Scientist: The starting design is a nanobody, numbered sequentially along its chain, and the target is a transcobalamin-like C-terminal domain-containing protein from Loigolactobacillus.

Target: MQKLVKITTIFTLSVGLLGASAQPVAAAKAKTVKAQITLTVDHKKVSTKKVTTTSKQTLMKVMKQHYQIKEDNGMITAINGHKQNTKAQKYWLYKINGKDATKGAAATYLKNNDKVSFTLNASK

Starting nanobody: QVQLVETGGGLVQPGGSLRLSCTASGFPFRLFPTTWYRQAPGKQRELVAVIGRGGDNTNYTDSVRGRFTISRDNTKNMVYLQMNSLKPEDTAVYYCNVLGYKSWGQGTQVTVSS

In silico complex, binder last:
């Protein structure tokens, strides 16, 4: 009778272990992300690239891997030699999936199928 | 030279309200999303609220959602943070910033204490 109670207790603990769910494996790894990056200068598209990155790389790191980037304290000032111009009010801005960015590129992570658009146009 | 100046902080009792202002110069403010951050003593600076360049596309950290409202006036180069139902946990220095620009203003102190 004592042995039967121990066996039942052991099975109860085993059920509890099964309730802990599957072990977290691939969840610790960065996921592959495929995205598209378009550069537009003076209303003309000058580059479109499909890029492969991970869920753990910032947009800034992705940009530096695929383009010649100059920055000032996290603000992009040039891409592939196309420089901002303060007097002409030309600044590099970007959108993700048609929406204005809400974070800087150094704090932005891409999701699979994201379409990123960088533009350098004169503004008012 | 990009400059950000925060004002409107002060001492307030729990449940009270404050309105913070951010004045920005040295760049075309209306072209950039703007963010409020805060830093409590001994803690890392954390995001509070963000607003798109057109005054829409707002978002908030969960601890302030429903209590804080971010807004902007592009004609005055101003961003505001209306803080209602203030709690002691909201005590911090508040900073505004543009797209994660790595230079910061002096900030404005908010203290919520009875």
């Amino acid at each position: 009778m004592q042995k039967l109670v121990k066996i039942t207790t052991i099975f109860t603990l085993s059920v509890g272990l099964l309730g802990a769910s599957a072990q977290p494996v691939a969840a610790a790894k960065a996921k592959t992300v495929k995205a598209q990056i378009t550069l537009t200068v003076d209303h003309k598209k000058v580059s479109t690239k499909k890029v492969t990155t991970t869920s753990k790389q910032t947009l800034m790191k992705v940009m530096k891997q695929h383009y010649q980037i100059k920055e000032d304290n996290g603000m992009i000032t040039a891409i592939n030699g196309h420089k901002q111009n303060t007097k002409a009010q030309k600044y590099w801005l970007y959108k993700i999936n048609g929406k204005d960015a809400t974070k800087g590129a150094a704090a932005t992570y891409l999701k699979n199928n994201d379409k990123v658009s960088f533009t350098l146009n004169a503004s008012k | 030279q990009v400059q950000l100046v925060e004002t409107g902080g002060g001492l307030v009792q729990p449940g009270g309200s404050l309105r913070l202002s951010c004045t920005a110069s040295g760049f075309p403010f209306r072209l950039f999303p703007t963010t409020w951050y805060r830093q409590a003593p001994g803690k890392q600076r954390e995001l509070v609220a963000v607003i798109g360049r057109g005054g829409d596309n707002t978002n908030y950290t969960d601890s302030v959602r429903g209590r804080f409202t971010i807004s902007r006036d592009n004609t005055k180069n101003m961003v505001y943070l209306q803080m209602n139902s203030l709690k002691p946990e909201d005590t911090a220095v508040y900073y505004c910033n543009v797209l994660g620009y790595k230079s910061w203003g002096q900030g404005t102190q908010v203290t919520v204490s009875s």

How does it sit?

Colleague: It has no reliable placement on the target. Every structure and outcome here is a computed prediction, untested by experiment.

Scientist: With that as the parent sequence, do R30W in CDR1 and Y101H in CDR3 make a better or worse binder?

Colleague: A worse one, by prediction. A charge gives way to a bulky aromatic ring, and tyrosine to a smaller polar one, but neither design settles on the target.

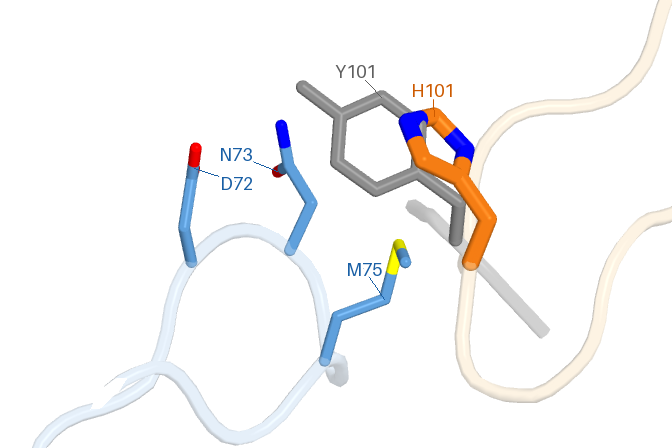
Y101H beside target Asp72, Asn73 and Met75, with the old side chain gray, the new one orange and target residues blue. The close-ups each come from a single predicted structure, whose polar contacts are dashed; the description keeps to bonds found in a majority of the models.

Scientist: Does predicted binding get worse or better with R30N, P33S and K102P?

Colleague: Worse, most likely. CDR1 and CDR3 each lose a positive charge, and one loses a proline while the other gains one. There are no dependable contacts to explain the result.

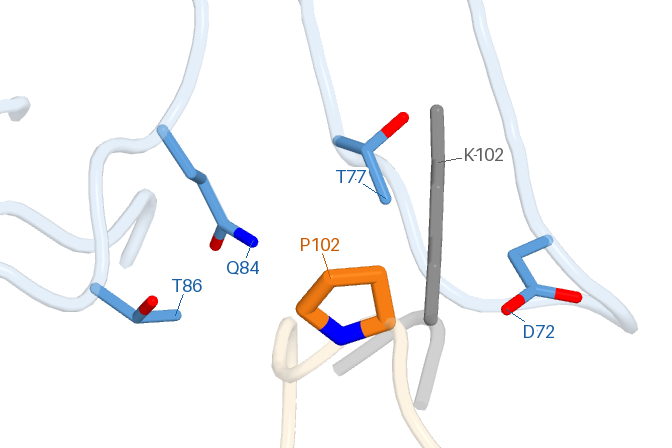
K102P with target Asp72, Thr77, Gln84 and Thr86, the old binder laid onto the new pose.

Scientist: Say whether N57I, L99E and G100L hurt or help.

Colleague: They hurt predicted binding. CDR2 becomes more hydrophobic, while CDR3 gains an acid and loses a flexible glycine. The placement remains uncertain.

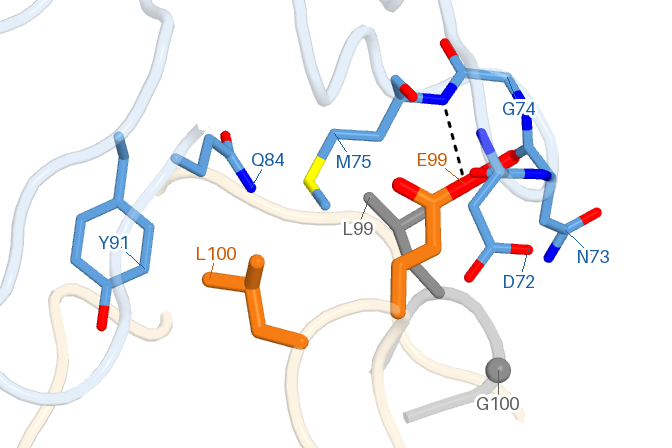
L99E and G100L with target Asp72, Asn73, Gly74, Met75, Gln84 and Tyr91, the old binder laid onto the new pose.

Scientist: Do T35K and S103I favor or disfavor binding?

Colleague: They disfavor it in the model. A long positive side chain in CDR1 and a branched hydrophobic one in CDR3 yield no clear interface.

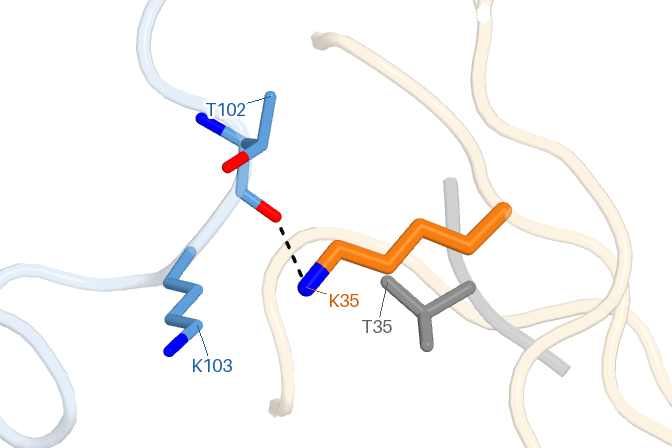
T35K near target Thr102 and Lys103.

Scientist: Do L31I, L99G and K102F leave affinity intact?

Colleague: No, predicted affinity drops. CDR1 changes subtly in shape, while CDR3 loses a hydrophobic side chain and trades a charge for a ring. With no settled pose, the cause is unclear.

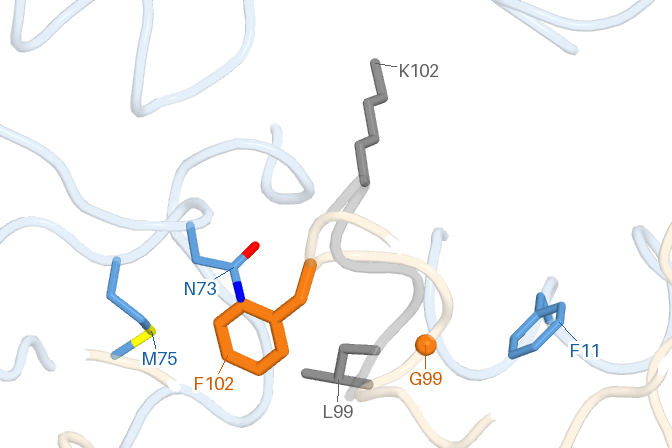
L99G and K102F with target Phe11, Asn73 and Met75, the old binder laid onto the new pose.

Scientist: Is the binder better or worse with F32Y, G100Y and Y101K?

Colleague: It is predicted to be worse. CDR1 gains a hydroxyl, and CDR3 shifts its ring back one position and gains a charge. No trustworthy contacts emerge.

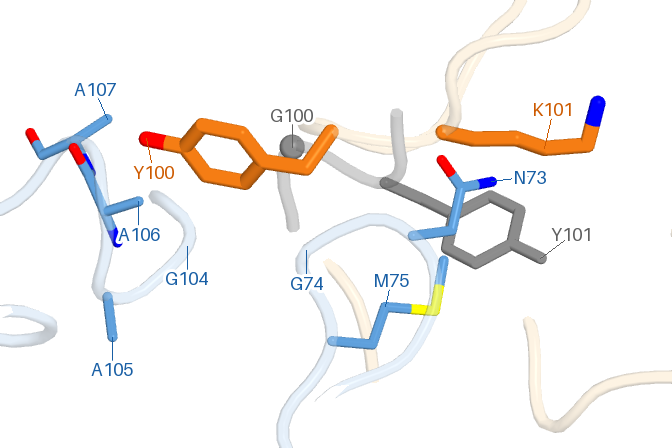
G100Y and Y101K near target Asn73, Gly74, Met75, Gly104, Ala105, Ala106 and Ala107.

Scientist: Which way does predicted binding move with P33V, N57G and Y101S?

Colleague: Downward, most likely. The replacements could loosen CDR1 and CDR2, and they remove the CDR3 ring. The nanobody still finds no definite site, so the original parent sequence stays.

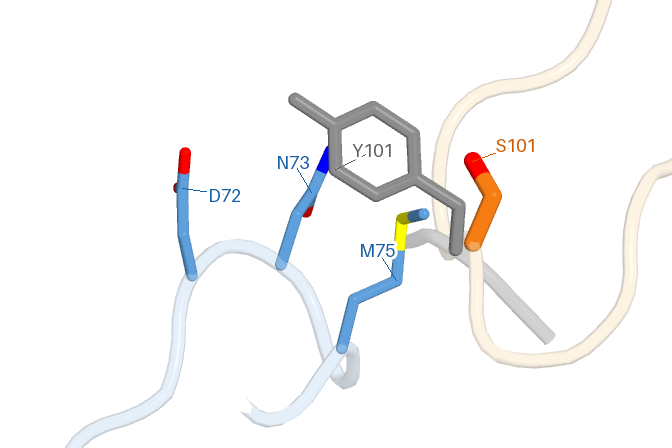
Y101S near target Asp72, Asn73 and Met75.

Scientist: Do L99V and Y101F in CDR3 hurt or help?

Colleague: They help predicted binding, and this becomes the parent sequence. A defined pose now appears. Binder Val99 rests against target Lys103 and forms a backbone hydrogen bond with target Gly104, while binder Phe101 lies against target Gly74 and Met75.

Valine favors an extended backbone, which may suit that pairing, and a ring without a hydroxyl may fit the nonpolar methionine surface better. The trial doesn't separate their contributions.

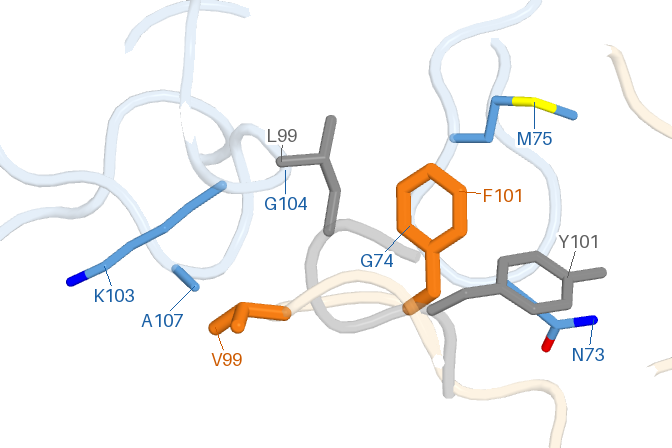
L99V and Y101F with target Asn73, Gly74, Met75, Lys103, Gly104 and Ala107, the old binder laid onto the new pose.

Scientist: Comment on whether F27Y, R53Y and K102E favor binding.

Colleague: They strongly disfavor it in the prediction, and the pose dissolves. In the parent sequence, CDR1's Phe27 touches target Met75, CDR2's Arg53 forms a salt bridge with target Asp100, and CDR3's Lys102 pairs its backbone with target Asn73. Placing glutamate near target Glu71 could cause repulsion, but any of the replacements might contribute.

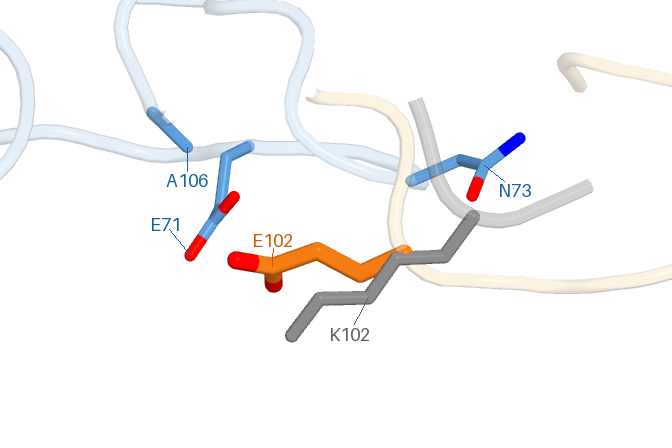
K102E near target Glu71, Asn73 and Ala106.

Scientist: Does affinity survive P28M and N59Q?

Colleague: No, predicted affinity falls sharply. Binder Pro28 in CDR1 rests on target Tyr91, and binder Asn59 in CDR2 touches target Lys3. With the longer side chains, the placement becomes unreliable. Proline may both shape the loop and fit against the aromatic ring, though its role isn't isolated.

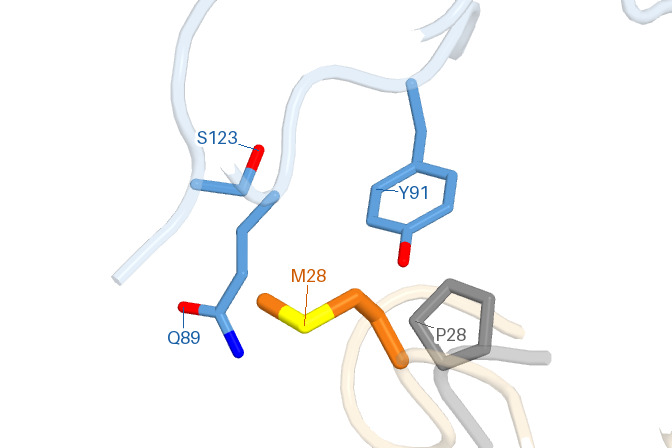
P28M with target Gln89, Tyr91 and Ser123, the variant laid onto the earlier design's pose.

Scientist: Do P33S, V99L and F101Y make a better or worse binder?

Colleague: A much worse one, as modelled. This undoes both CDR3 replacements and removes binder Pro33, which touches target Thr102. The hold on target Gly74, Met75, Lys103 and Gly104 disappears with the pose. That supports the value of Val99 and Phe101 together, although the serine complicates the comparison.

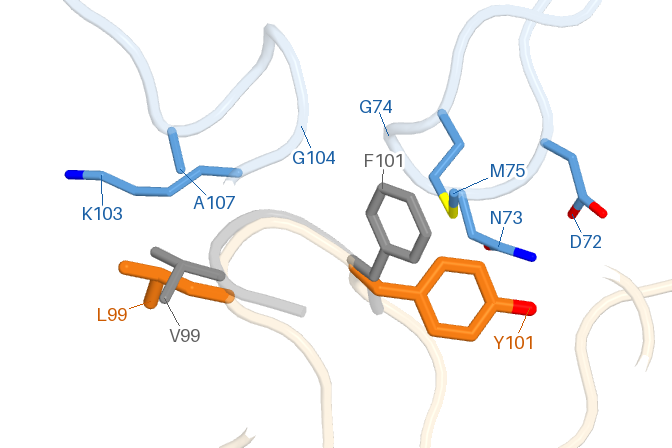
V99L and F101Y near target Asp72, Asn73, Gly74, Met75, Lys103, Gly104 and Ala107.

Scientist: Does binding get worse or better with L31I, N57S and V99G?

Colleague: Far worse, the model suggests, with no dependable pose. In the parent sequence, Leu31 contacts target Leu93, while Asn57 has no consistent partner. Glycine removes the side chain that meets target Lys103 and may leave the backbone too flexible to pair with target Gly104. That is plausible, but the other replacements could matter too.

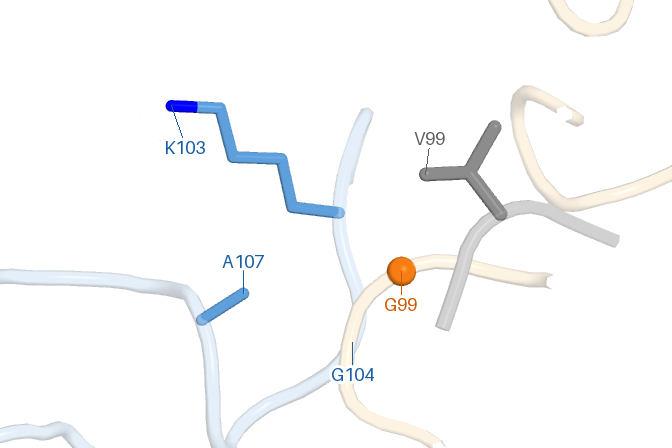
V99G near target Lys103, Gly104 and Ala107.

Scientist: Say whether K102R in CDR3 hurts or helps.

Colleague: It helps predicted binding and joins the parent sequence. Like lysine, arginine lies against target Asn73 and keeps the backbone hydrogen bond there, but it adds a salt bridge to Glu71 on a target strand. Its longer reach and broad charged tip probably make that possible. Binder Arg30 also gains a hydrogen bond to target Gln89. Here the gain belongs to a single replacement.

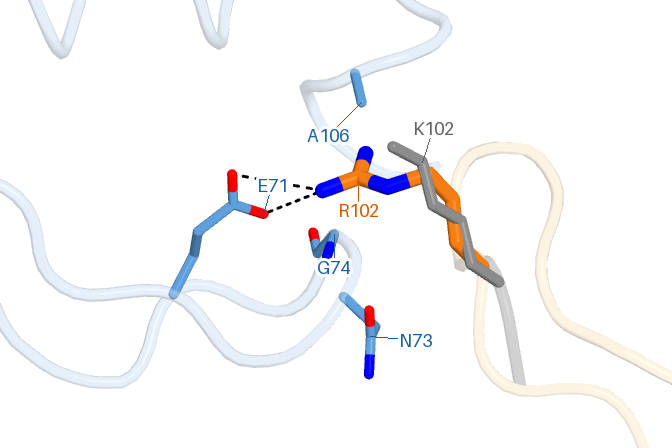
K102R with target Glu71, Asn73, Gly74 and Ala106.

Scientist: Do F29L, F32Y and P33D in CDR1 favor or disfavor binding?

Colleague: They favor it in the prediction, and all are carried forward. Binder position 29 has no consistent contact either way. Where binder Phe32 touches target Leu93, Tyr32 instead meets target Met75, Thr102 and Lys103. Binder Asp33 keeps proline's contact with target Thr102 and adds hydrogen bonding, including a backbone pairing. Aspartate offers a backbone NH and a polar side chain, both absent from proline.

Binder Val2, in the framework, gains contact with target Asp72 and Asn73, including a hydrogen bond to the latter. Meanwhile, binder Phe27 leaves target Met75, binder Phe101 leaves target Gly74, and binder Arg30 loses its bond to target Gln89. The credit belongs to the combination, especially since F32Y and other replacements of Pro33 also appear in losing trials.

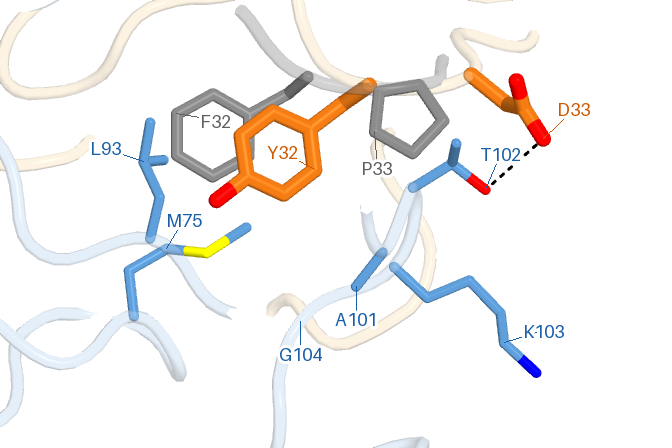
F32Y and P33D with target Met75, Leu93, Ala101, Thr102, Lys103 and Gly104.

Scientist: Does F27T in CDR1 leave affinity intact?

Colleague: No, predicted affinity drops steeply. Direct contacts hardly explain it, since phenylalanine only grazes target Tyr91, and threonine brushes that residue and Met75. However, binder Val2 loses its hydrogen bond to target Asn73 and its packing against Asn73 and Met75, even as binder Ser103 gains contact with Asn73. The phenylalanine may support CDR1 and the neighboring N-terminus from within.

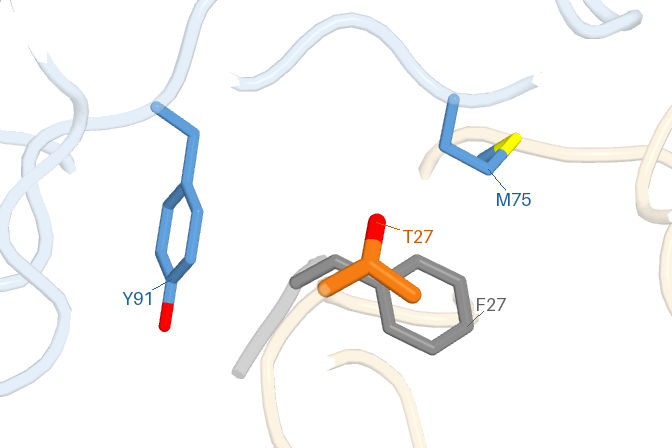
F27T with target Met75 and Tyr91, the old binder laid onto the new pose.

Scientist: Is the binder better or worse with L31P, R53A and T58I?

Colleague: Better, by prediction, and these enter the parent sequence. In CDR1, Leu31's packing against target Leu93 gives way to Pro31's light contact with target Leu93, Ala101 and Thr102. In CDR2, Ala53 gives up arginine's salt bridge to target Asp100 and its contact with Thr102, while position 58 has no regular partner before or after.

The contacts don't explain the gain. Proline might stiffen CDR1 usefully, and the salt bridge is evidently dispensable in this combination.

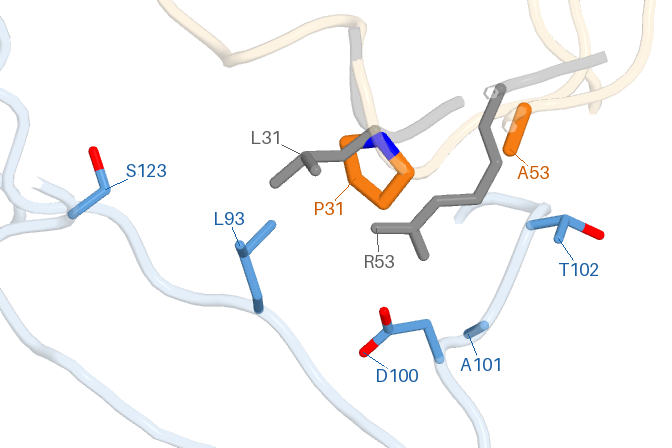
L31P and R53A near target Leu93, Asp100, Ala101, Thr102 and Ser123.

Scientist: Which design comes out best, and what does this target want?

Colleague: The best carries F29L, L31P, F32Y, P33D, R53A, T58I, L99V, Y101F and K102R. It is predicted to bind far better than the start, with a confidently modelled interface.

Final nanobody: QVQLVETGGGLVQPGGSLRLSCTASGFPLRPYDTTWYRQAPGKQRELVAVIGAGGDNINYTDSVRGRFTISRDNTKNMVYLQMNSLKPEDTAVYYCNVVGFRSWGQGTQVTVSS

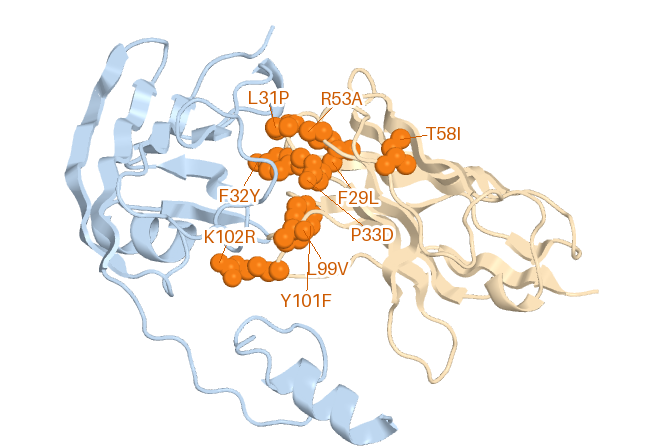
The whole final complex, with the target pale blue, the binder pale orange and side chains that differ from the start as orange spheres.

Colleague: The predictions favor backbone pairing with two target loops. Binder Asp33 and Val99 pair with target Thr102 and Gly104, while binder Arg102 pairs with target Asn73, which also hydrogen-bonds to binder Val2 and Ser103. Between these anchors, target Met75 is covered by the nonpolar surfaces of binder Val2, Tyr32, Val98 and Phe101. Nearby, binder Pro28 rests on target Tyr91 and Leu93, and binder Gly26 hydrogen-bonds to target Gln84.

The preferred binder has a compact branched side chain at 99, aromatic rings at 32 and 101, and a small polar group at 33. The clearest single gain is arginine at 102, which reaches target Glu71 despite the nearby positive charge of target Lys64.

The predictions argue against shrinking binder Phe27, however little it touches the target. On the weaker evidence of combined replacements, they also argue against losing Pro28, leucine or glycine at 99, a polar side chain at 101, and an acid at 102.